# Side-chain requirements of a nanobody interface on toxin HigB-1

The surface of the bacterial toxin HigB-1 covered by this nanobody comprised the N-terminal strand, a short loop and the helix that follows. Every statement about binding below rests on computation, as do the structures, and none on experiment.

Target sequence: MRFVIVSKKSLALYTELKGAERYPPGIVDAFFDAIAMIDAIQDDKELLAFRGYHFEKLKGKLKAFHSLRLNKQYRLLVKLLEDGEGKYFEIADIDDYH

Starting nanobody: QVQLVESGGGSVQAGGSLRLSCAASGSISSFIKVAWFRQAPGKGREGVAVIAASPTYGDAVKGRFTISQDNAKNTLYLQMNSLKPEDTAMYYCAAGDKFYVGVPIFTTSHWDYWGQGTQVTVSS

Residues were numbered sequentially along each chain, without an antibody numbering scheme. Initially, the binder's CDR3 lay along the target strand, CDR1 met the loop and the start of the helix, and CDR2 reached target Glu16. Each step modified the best design so far, termed the incumbent, and all substitutions were in the binder.

## CDR3 between strand and helix

The first step introduced F99W+V101P. Binder Phe99 had formed a backbone-to-backbone hydrogen bond with target Ile5 and packed against Ile5, Leu11 and Thr15, while Val101 had touched target Phe3, Ile5 and Tyr14. Against the starting design, the variant won on predicted affinity and became the incumbent. Trp99 kept the old contacts and added Tyr14, Pro101 retained only Phe3, and binder Ile32 gained target Leu11. The larger indole plausibly filled hydrophobic space vacated by the valine, although neither substitution was tested alone.

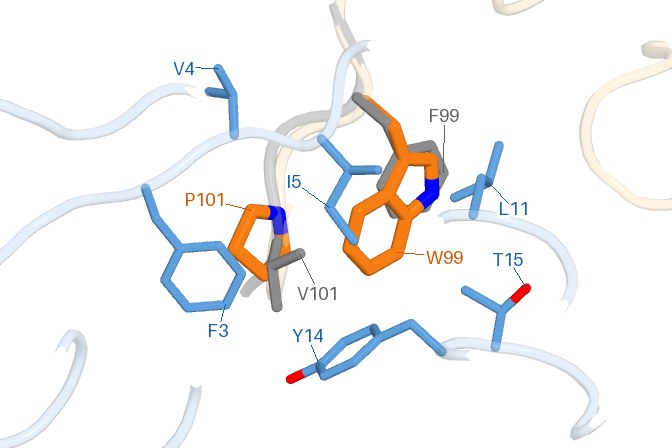
F99W+V101P, with old side chains in gray, new ones in orange, and target residues including Phe3, Ile5, Leu11 and Tyr14 in blue. Throughout, dashed lines are the polar contacts of just the one model drawn; the discussion ignores those that don't recur across predictions.

## CDR1 and CDR2 along the helix

The second step combined S29E+S54A+G96S. Binder Ser29 had made a backbone hydrogen bond to target Lys8, Ser54 had hydrogen-bonded to target Glu16 through backbone and side chain, and Gly96 had no stable contact. In this binder, the combination reduced predicted binding and was discarded. Glu29 kept the backbone bond but formed no salt bridge, Ser96 stayed off the target, and binder Ala53 gained Leu11. Ala54 only grazed Glu16, but the lost hydrogen bonds could not be singled out as the cause.

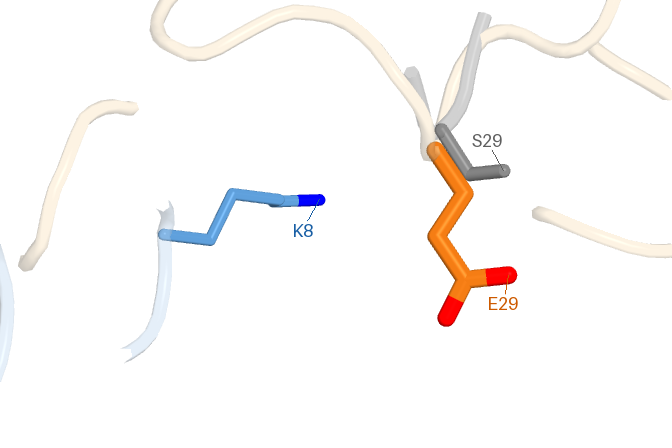
S29E beside target Lys8.

Next came I32V+P55T. Binder Ile32 had rested on target Val6, Ser7, Lys8 and Leu11, whereas Pro55 made no lasting contact. As a result of the pair, computed affinity decreased, and the incumbent stood. Val32, one carbon smaller, no longer reached Lys8 or Leu11, which suggested a loss of useful packing. Thr55 made no steady contact, and binder Ala53 exchanged target Glu16 for Leu11.

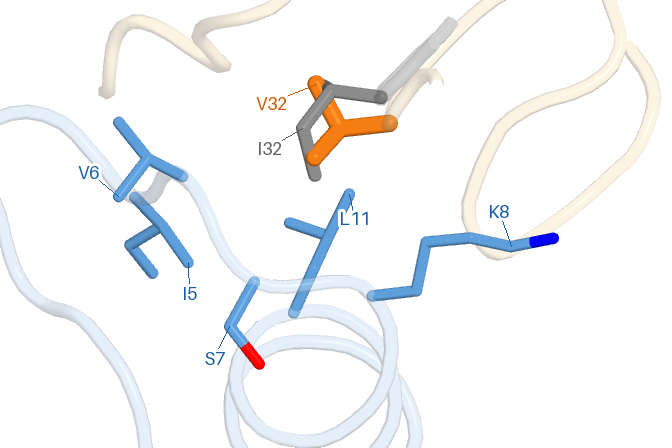
I32V among target Ile5, Val6, Ser7, Lys8 and Leu11.

## The edges of CDR3 and CDR1

The fourth step, D97Y, replaced an aspartate that only brushed target Ile5 and Val6. The predicted binding verdict was much worse, and the variant was dropped. It could not be placed reliably on the target. So slight an original contact did not explain this; the aspartate may have supported the shape of CDR3, or the ring may have been too bulky.

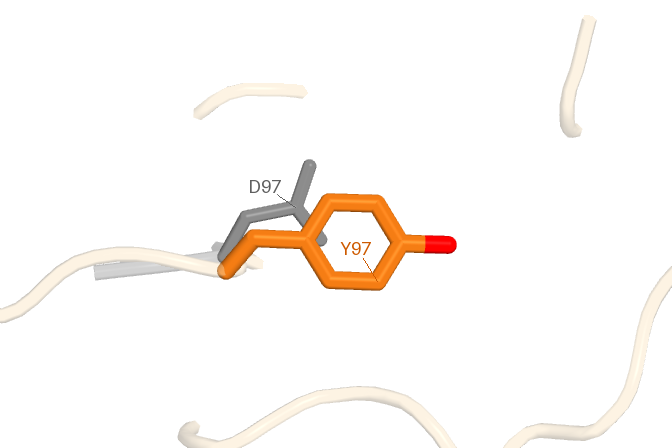
D97Y laid onto the incumbent's pose, with no target residue near enough to be drawn.

The fifth step was S29W+F31D+D97N. Binder Ser29 had supplied the backbone bond to target Lys8, Phe31 had grazed that lysine, and Asp97 had lain at the margin of Ile5 and Val6. According to the prediction, the variant bound far worse than the incumbent, which was retained. No credible complex emerged, so the effects of added bulk and relocated charge could not be separated.

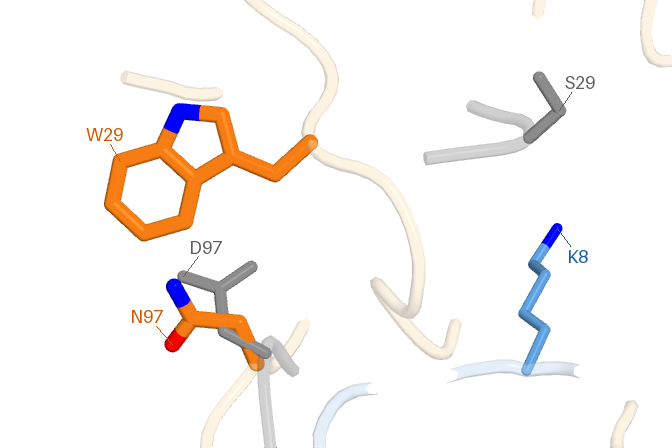
D97N and S29W superimposed on the incumbent's pose, with target Lys8.

## Contacts with Lys8, Glu16 and Val4

S29Y+S54Y+Y100F followed, altering the binder serines that hydrogen-bonded to target Lys8 and Glu16 and the tyrosine that lay against target Val4. This variant gave a predicted loss of affinity and was set aside. Tyr29 preserved the backbone bond and Phe100 the Val4 contact, while Tyr54 replaced hydrogen bonding to Glu16 with packing. A large ring may have suited that acidic site poorly, but the step did not isolate it.

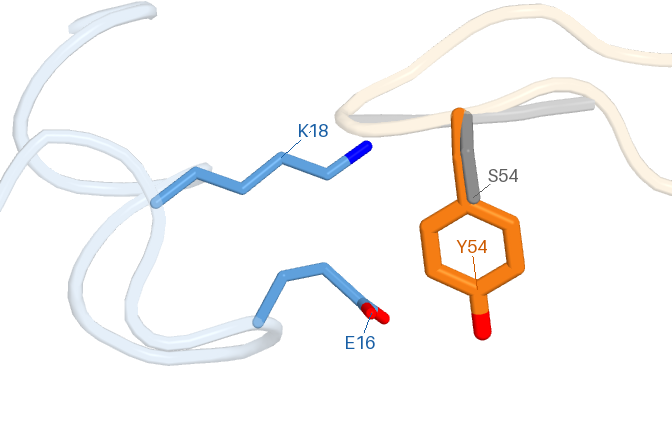
S54Y near target Glu16 and Lys18.

The seventh step, I32E, altered the binder side chain seated on target Val6, Ser7, Lys8 and Leu11. Against the incumbent, the variant lost heavily on predicted affinity and was rejected. Its position on the target was uncertain. Burying a carboxylate against valine and leucine probably cost more in desolvation than the nearby lysine could repay.

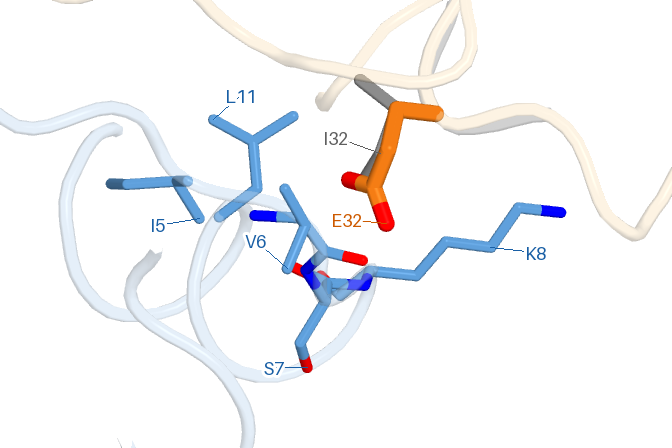
I32E overlaid on the incumbent's pose, among target Val6, Ser7, Lys8 and Leu11.

## The periphery of CDR3 and CDR2

The eighth step made V103S, at a binder position without stable target contact. The substitution left predicted binding essentially unaltered, and the incumbent was kept. Ser103 also stayed clear of the target, consistent with a position where polarity mattered little.

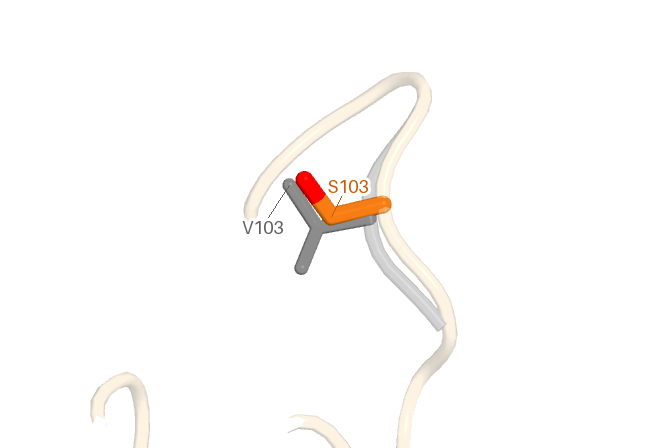
V103S, with no target residue within drawing range.

The ninth step combined S54A+P55T+G102H. Of the old binder residues, only Ser54 had engaged the target steadily, through its hydrogen bonds to Glu16. With these substitutions, computed affinity increased, and all three were carried forward. Ala54 barely met Glu16, Thr55 remained out of contact, and Ala53 again traded Glu16 for Leu11. His102 reached the edge of target Asp39, a reasonable partner for an imidazole that can donate a hydrogen bond. Because S54A and P55T had each appeared in losing variants, the histidine was an attractive explanation, though an unproven one. The Glu16 hydrogen bonds were evidently dispensable in this combination.

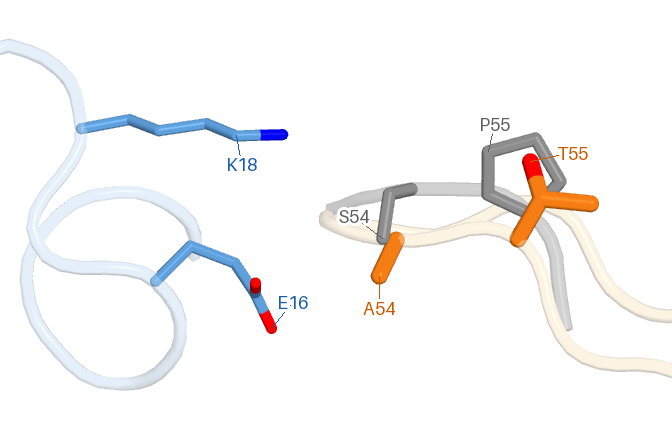
S54A and P55T beside target Glu16 and Lys18.

## Around the target's Val6

The tenth step paired D97Y+T108P. Binder Asp97 still skimmed target Ile5 and Val6, and Thr108 had no persistent contact. The verdict on modelled binding was sharply worse, so neither substitution was kept. No trustworthy pose was obtained. D97Y alone had done the same earlier, leaving the proline's effect unknown.

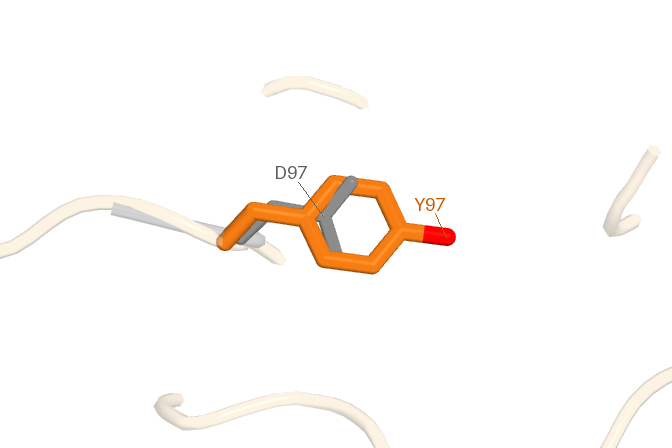
D97Y placed on the incumbent's pose, with no target residue close enough to show.

The eleventh step applied I32V alone, shortening the binder side chain that spanned target Val6, Ser7, Lys8 and Leu11. The variant was predicted to bind worse than the incumbent and was not adopted. Val32 again held Val6 and Ser7 but lost Lys8 and Leu11. With the substitution isolated, the likely reading was that isoleucine's extra carbon bridged from the target loop to the helix.

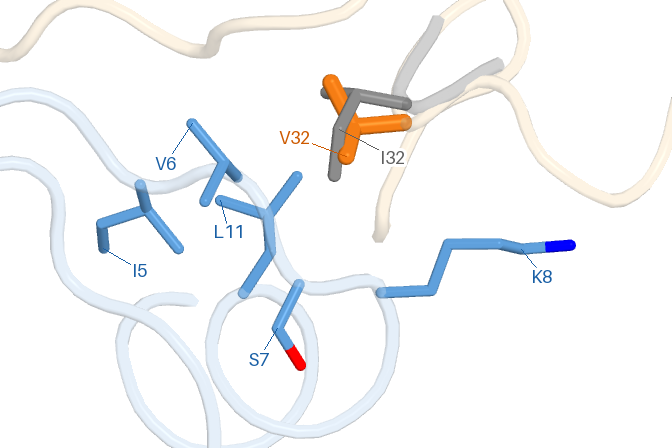
I32V with target Val6, Ser7, Lys8 and Leu11.

The twelfth step returned to D97Y alone, with binder Asp97 still in marginal contact with target Ile5 and Val6. A large predicted loss of affinity resulted, and the incumbent remained. The complex was again unresolved, indicating that the newer CDR2 and CDR3 residues had not made tyrosine acceptable.

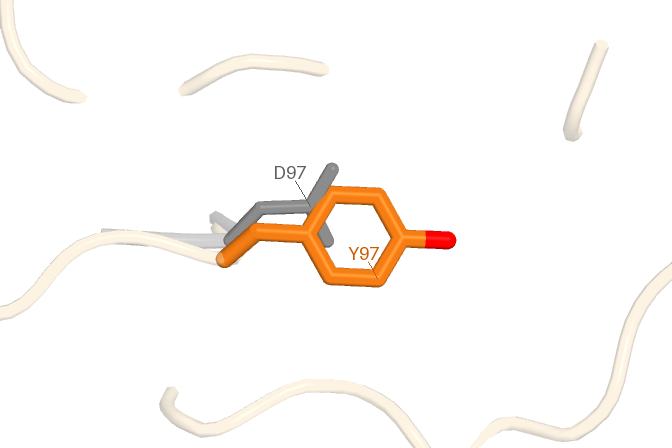
D97Y mapped onto the incumbent's pose, without any target residue near enough to appear.

The thirteenth step was I32L+K98Y+Y100G. Binder Ile32 had covered target Val6 through Lys8 and Leu11, Lys98 had packed against Val4 and Val6, and Tyr100 against Val4. Compared with the incumbent, the variant lost by a wide margin on computed affinity and was abandoned. It had no dependable binding geometry. Glycine removed a packing ring and may have loosened CDR3, but altered branching at 32 or bulk at 98 could also have contributed.

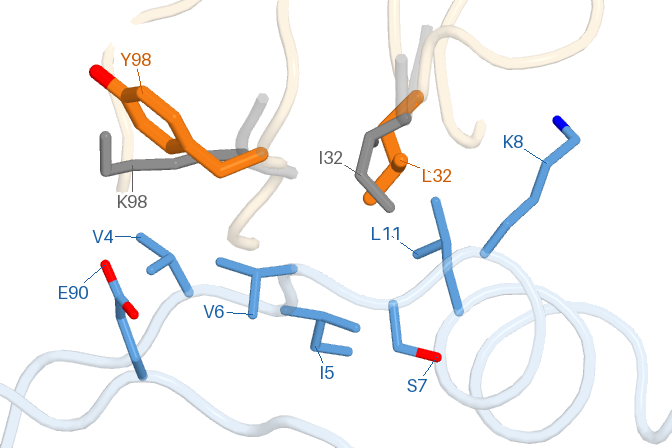
I32L and K98Y laid onto the incumbent's pose, with target residues including Val4, Val6, Leu11 and Glu90.

## The strand edge and adjoining helix

The fourteenth step, P101A, replaced the binder proline resting on target Phe3. The substitution boosted predicted binding, making this variant the incumbent. Ala101 kept the packing and added a backbone-to-backbone hydrogen bond with Phe3, while binder His102 settled against target Asp39. Proline lacks an amide hydrogen, so restoring one probably allowed CDR3 to extend its pairing with the target strand.

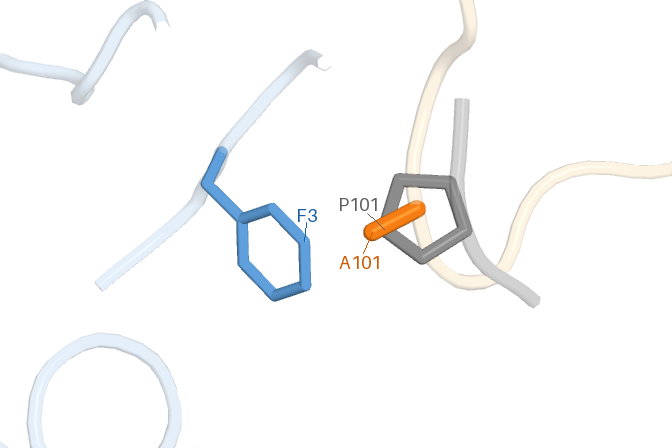
P101A against target Phe3.

The fifteenth step introduced F31T+D97S, where binder Phe31 had lightly touched target Lys8, and Asp97 target Ile5 and Val6. As a result, modelled affinity decreased, and the pair was not retained. Both new residues kept those faint contacts, but binder Ser29 lost its backbone bond to Lys8, while Ala53 gained one to target Lys18. This suggested an indirect shift of the binder's loops, attributable to neither substitution individually.

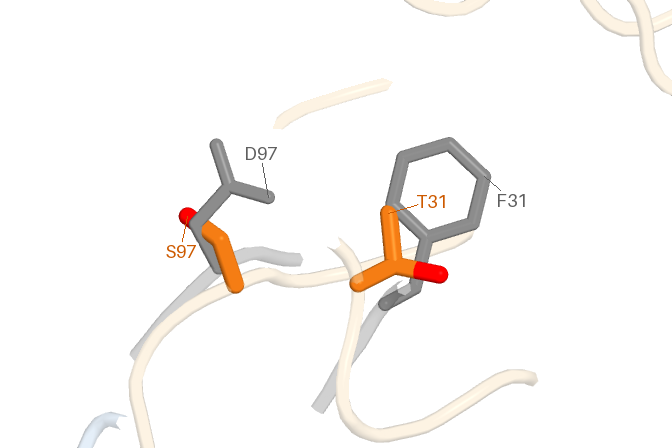
D97S and F31T, with no target residue close enough to be drawn.

The sixteenth step, A54S+W99F+A101V, restored three starting residues. Binder Ala54 had by then packed against target Glu16, Trp99 against Ile5, Leu11, Tyr14 and Thr15, and Ala101 had paired with Phe3. The predicted verdict was far worse binding, and the incumbent stood. Ser54 regained a hydrogen bond to Glu16, but binder Ala53 lost target Ala12. Phe99 kept its backbone bond to Ile5 yet packed only on Leu11. Val101 touched Phe3, Ile5 and Tyr14 without the backbone bond to Phe3. Poorer filling at 99 and weaker strand pairing together offered a likely explanation.

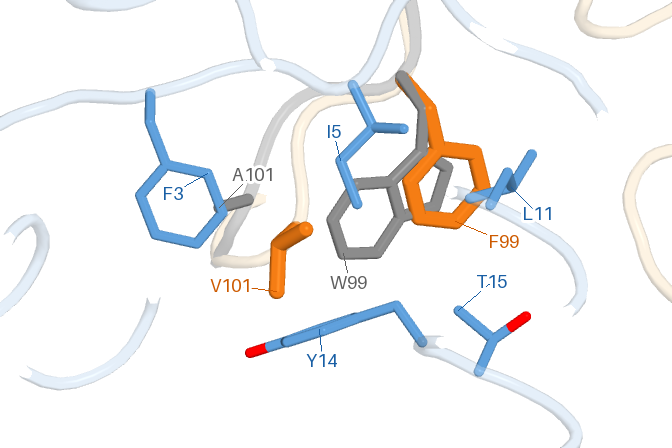
W99F and A101V among target Phe3, Ile5, Leu11, Tyr14 and Thr15.

## The resulting interface

The best design came from the fourteenth step and differed from the start by S54A+P55T+F99W+V101A+G102H. It was predicted to bind far better than the starting nanobody, with a confidently modelled interface in which binder His102 also hydrogen-bonded to target Asp39.

Final nanobody: QVQLVESGGGSVQAGGSLRLSCAASGSISSFIKVAWFRQAPGKGREGVAVIAAATTYGDAVKGRFTISQDNAKNTLYLQMNSLKPEDTAMYYCAAGDKWYAHVPIFTTSHWDYWGQGTQVTVSS

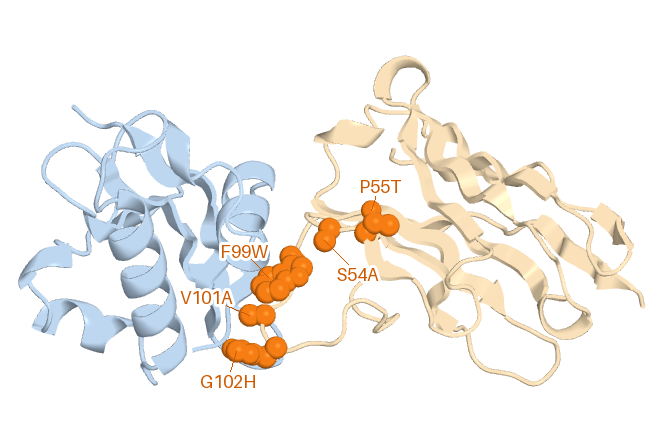
The final complex, with the target in pale blue, the binder in pale orange and side chains that differ from the start as orange spheres.

The predictions favored a CDR3 that paired its backbone with target Phe3 and Ile5. This went with a large aromatic, tryptophan, at binder position 99, covering target Ile5, Leu11, Tyr14 and Thr15, and a small residue with a free amide at 101. Binder Lys98 and Tyr100 covered the strand's valines, and histidine at 102 complemented target Asp39, although their individual contributions were not established.

Along the helix, the predictions favored isoleucine at binder position 32, reaching from target Val6 to Leu11, with Ser29 bonded through its backbone to Lys8. Alanines at 53 and 54 sufficed against target Leu11, Ala12 and Glu16, and position 103 tolerated serine. They argued against shortening the side chain at 32 or making it acidic, against proline in place of alanine at 101, and against tyrosine at 97. Despite its slight target contact, Asp97 was best left in place, since every variant that replaced it was predicted to bind worse.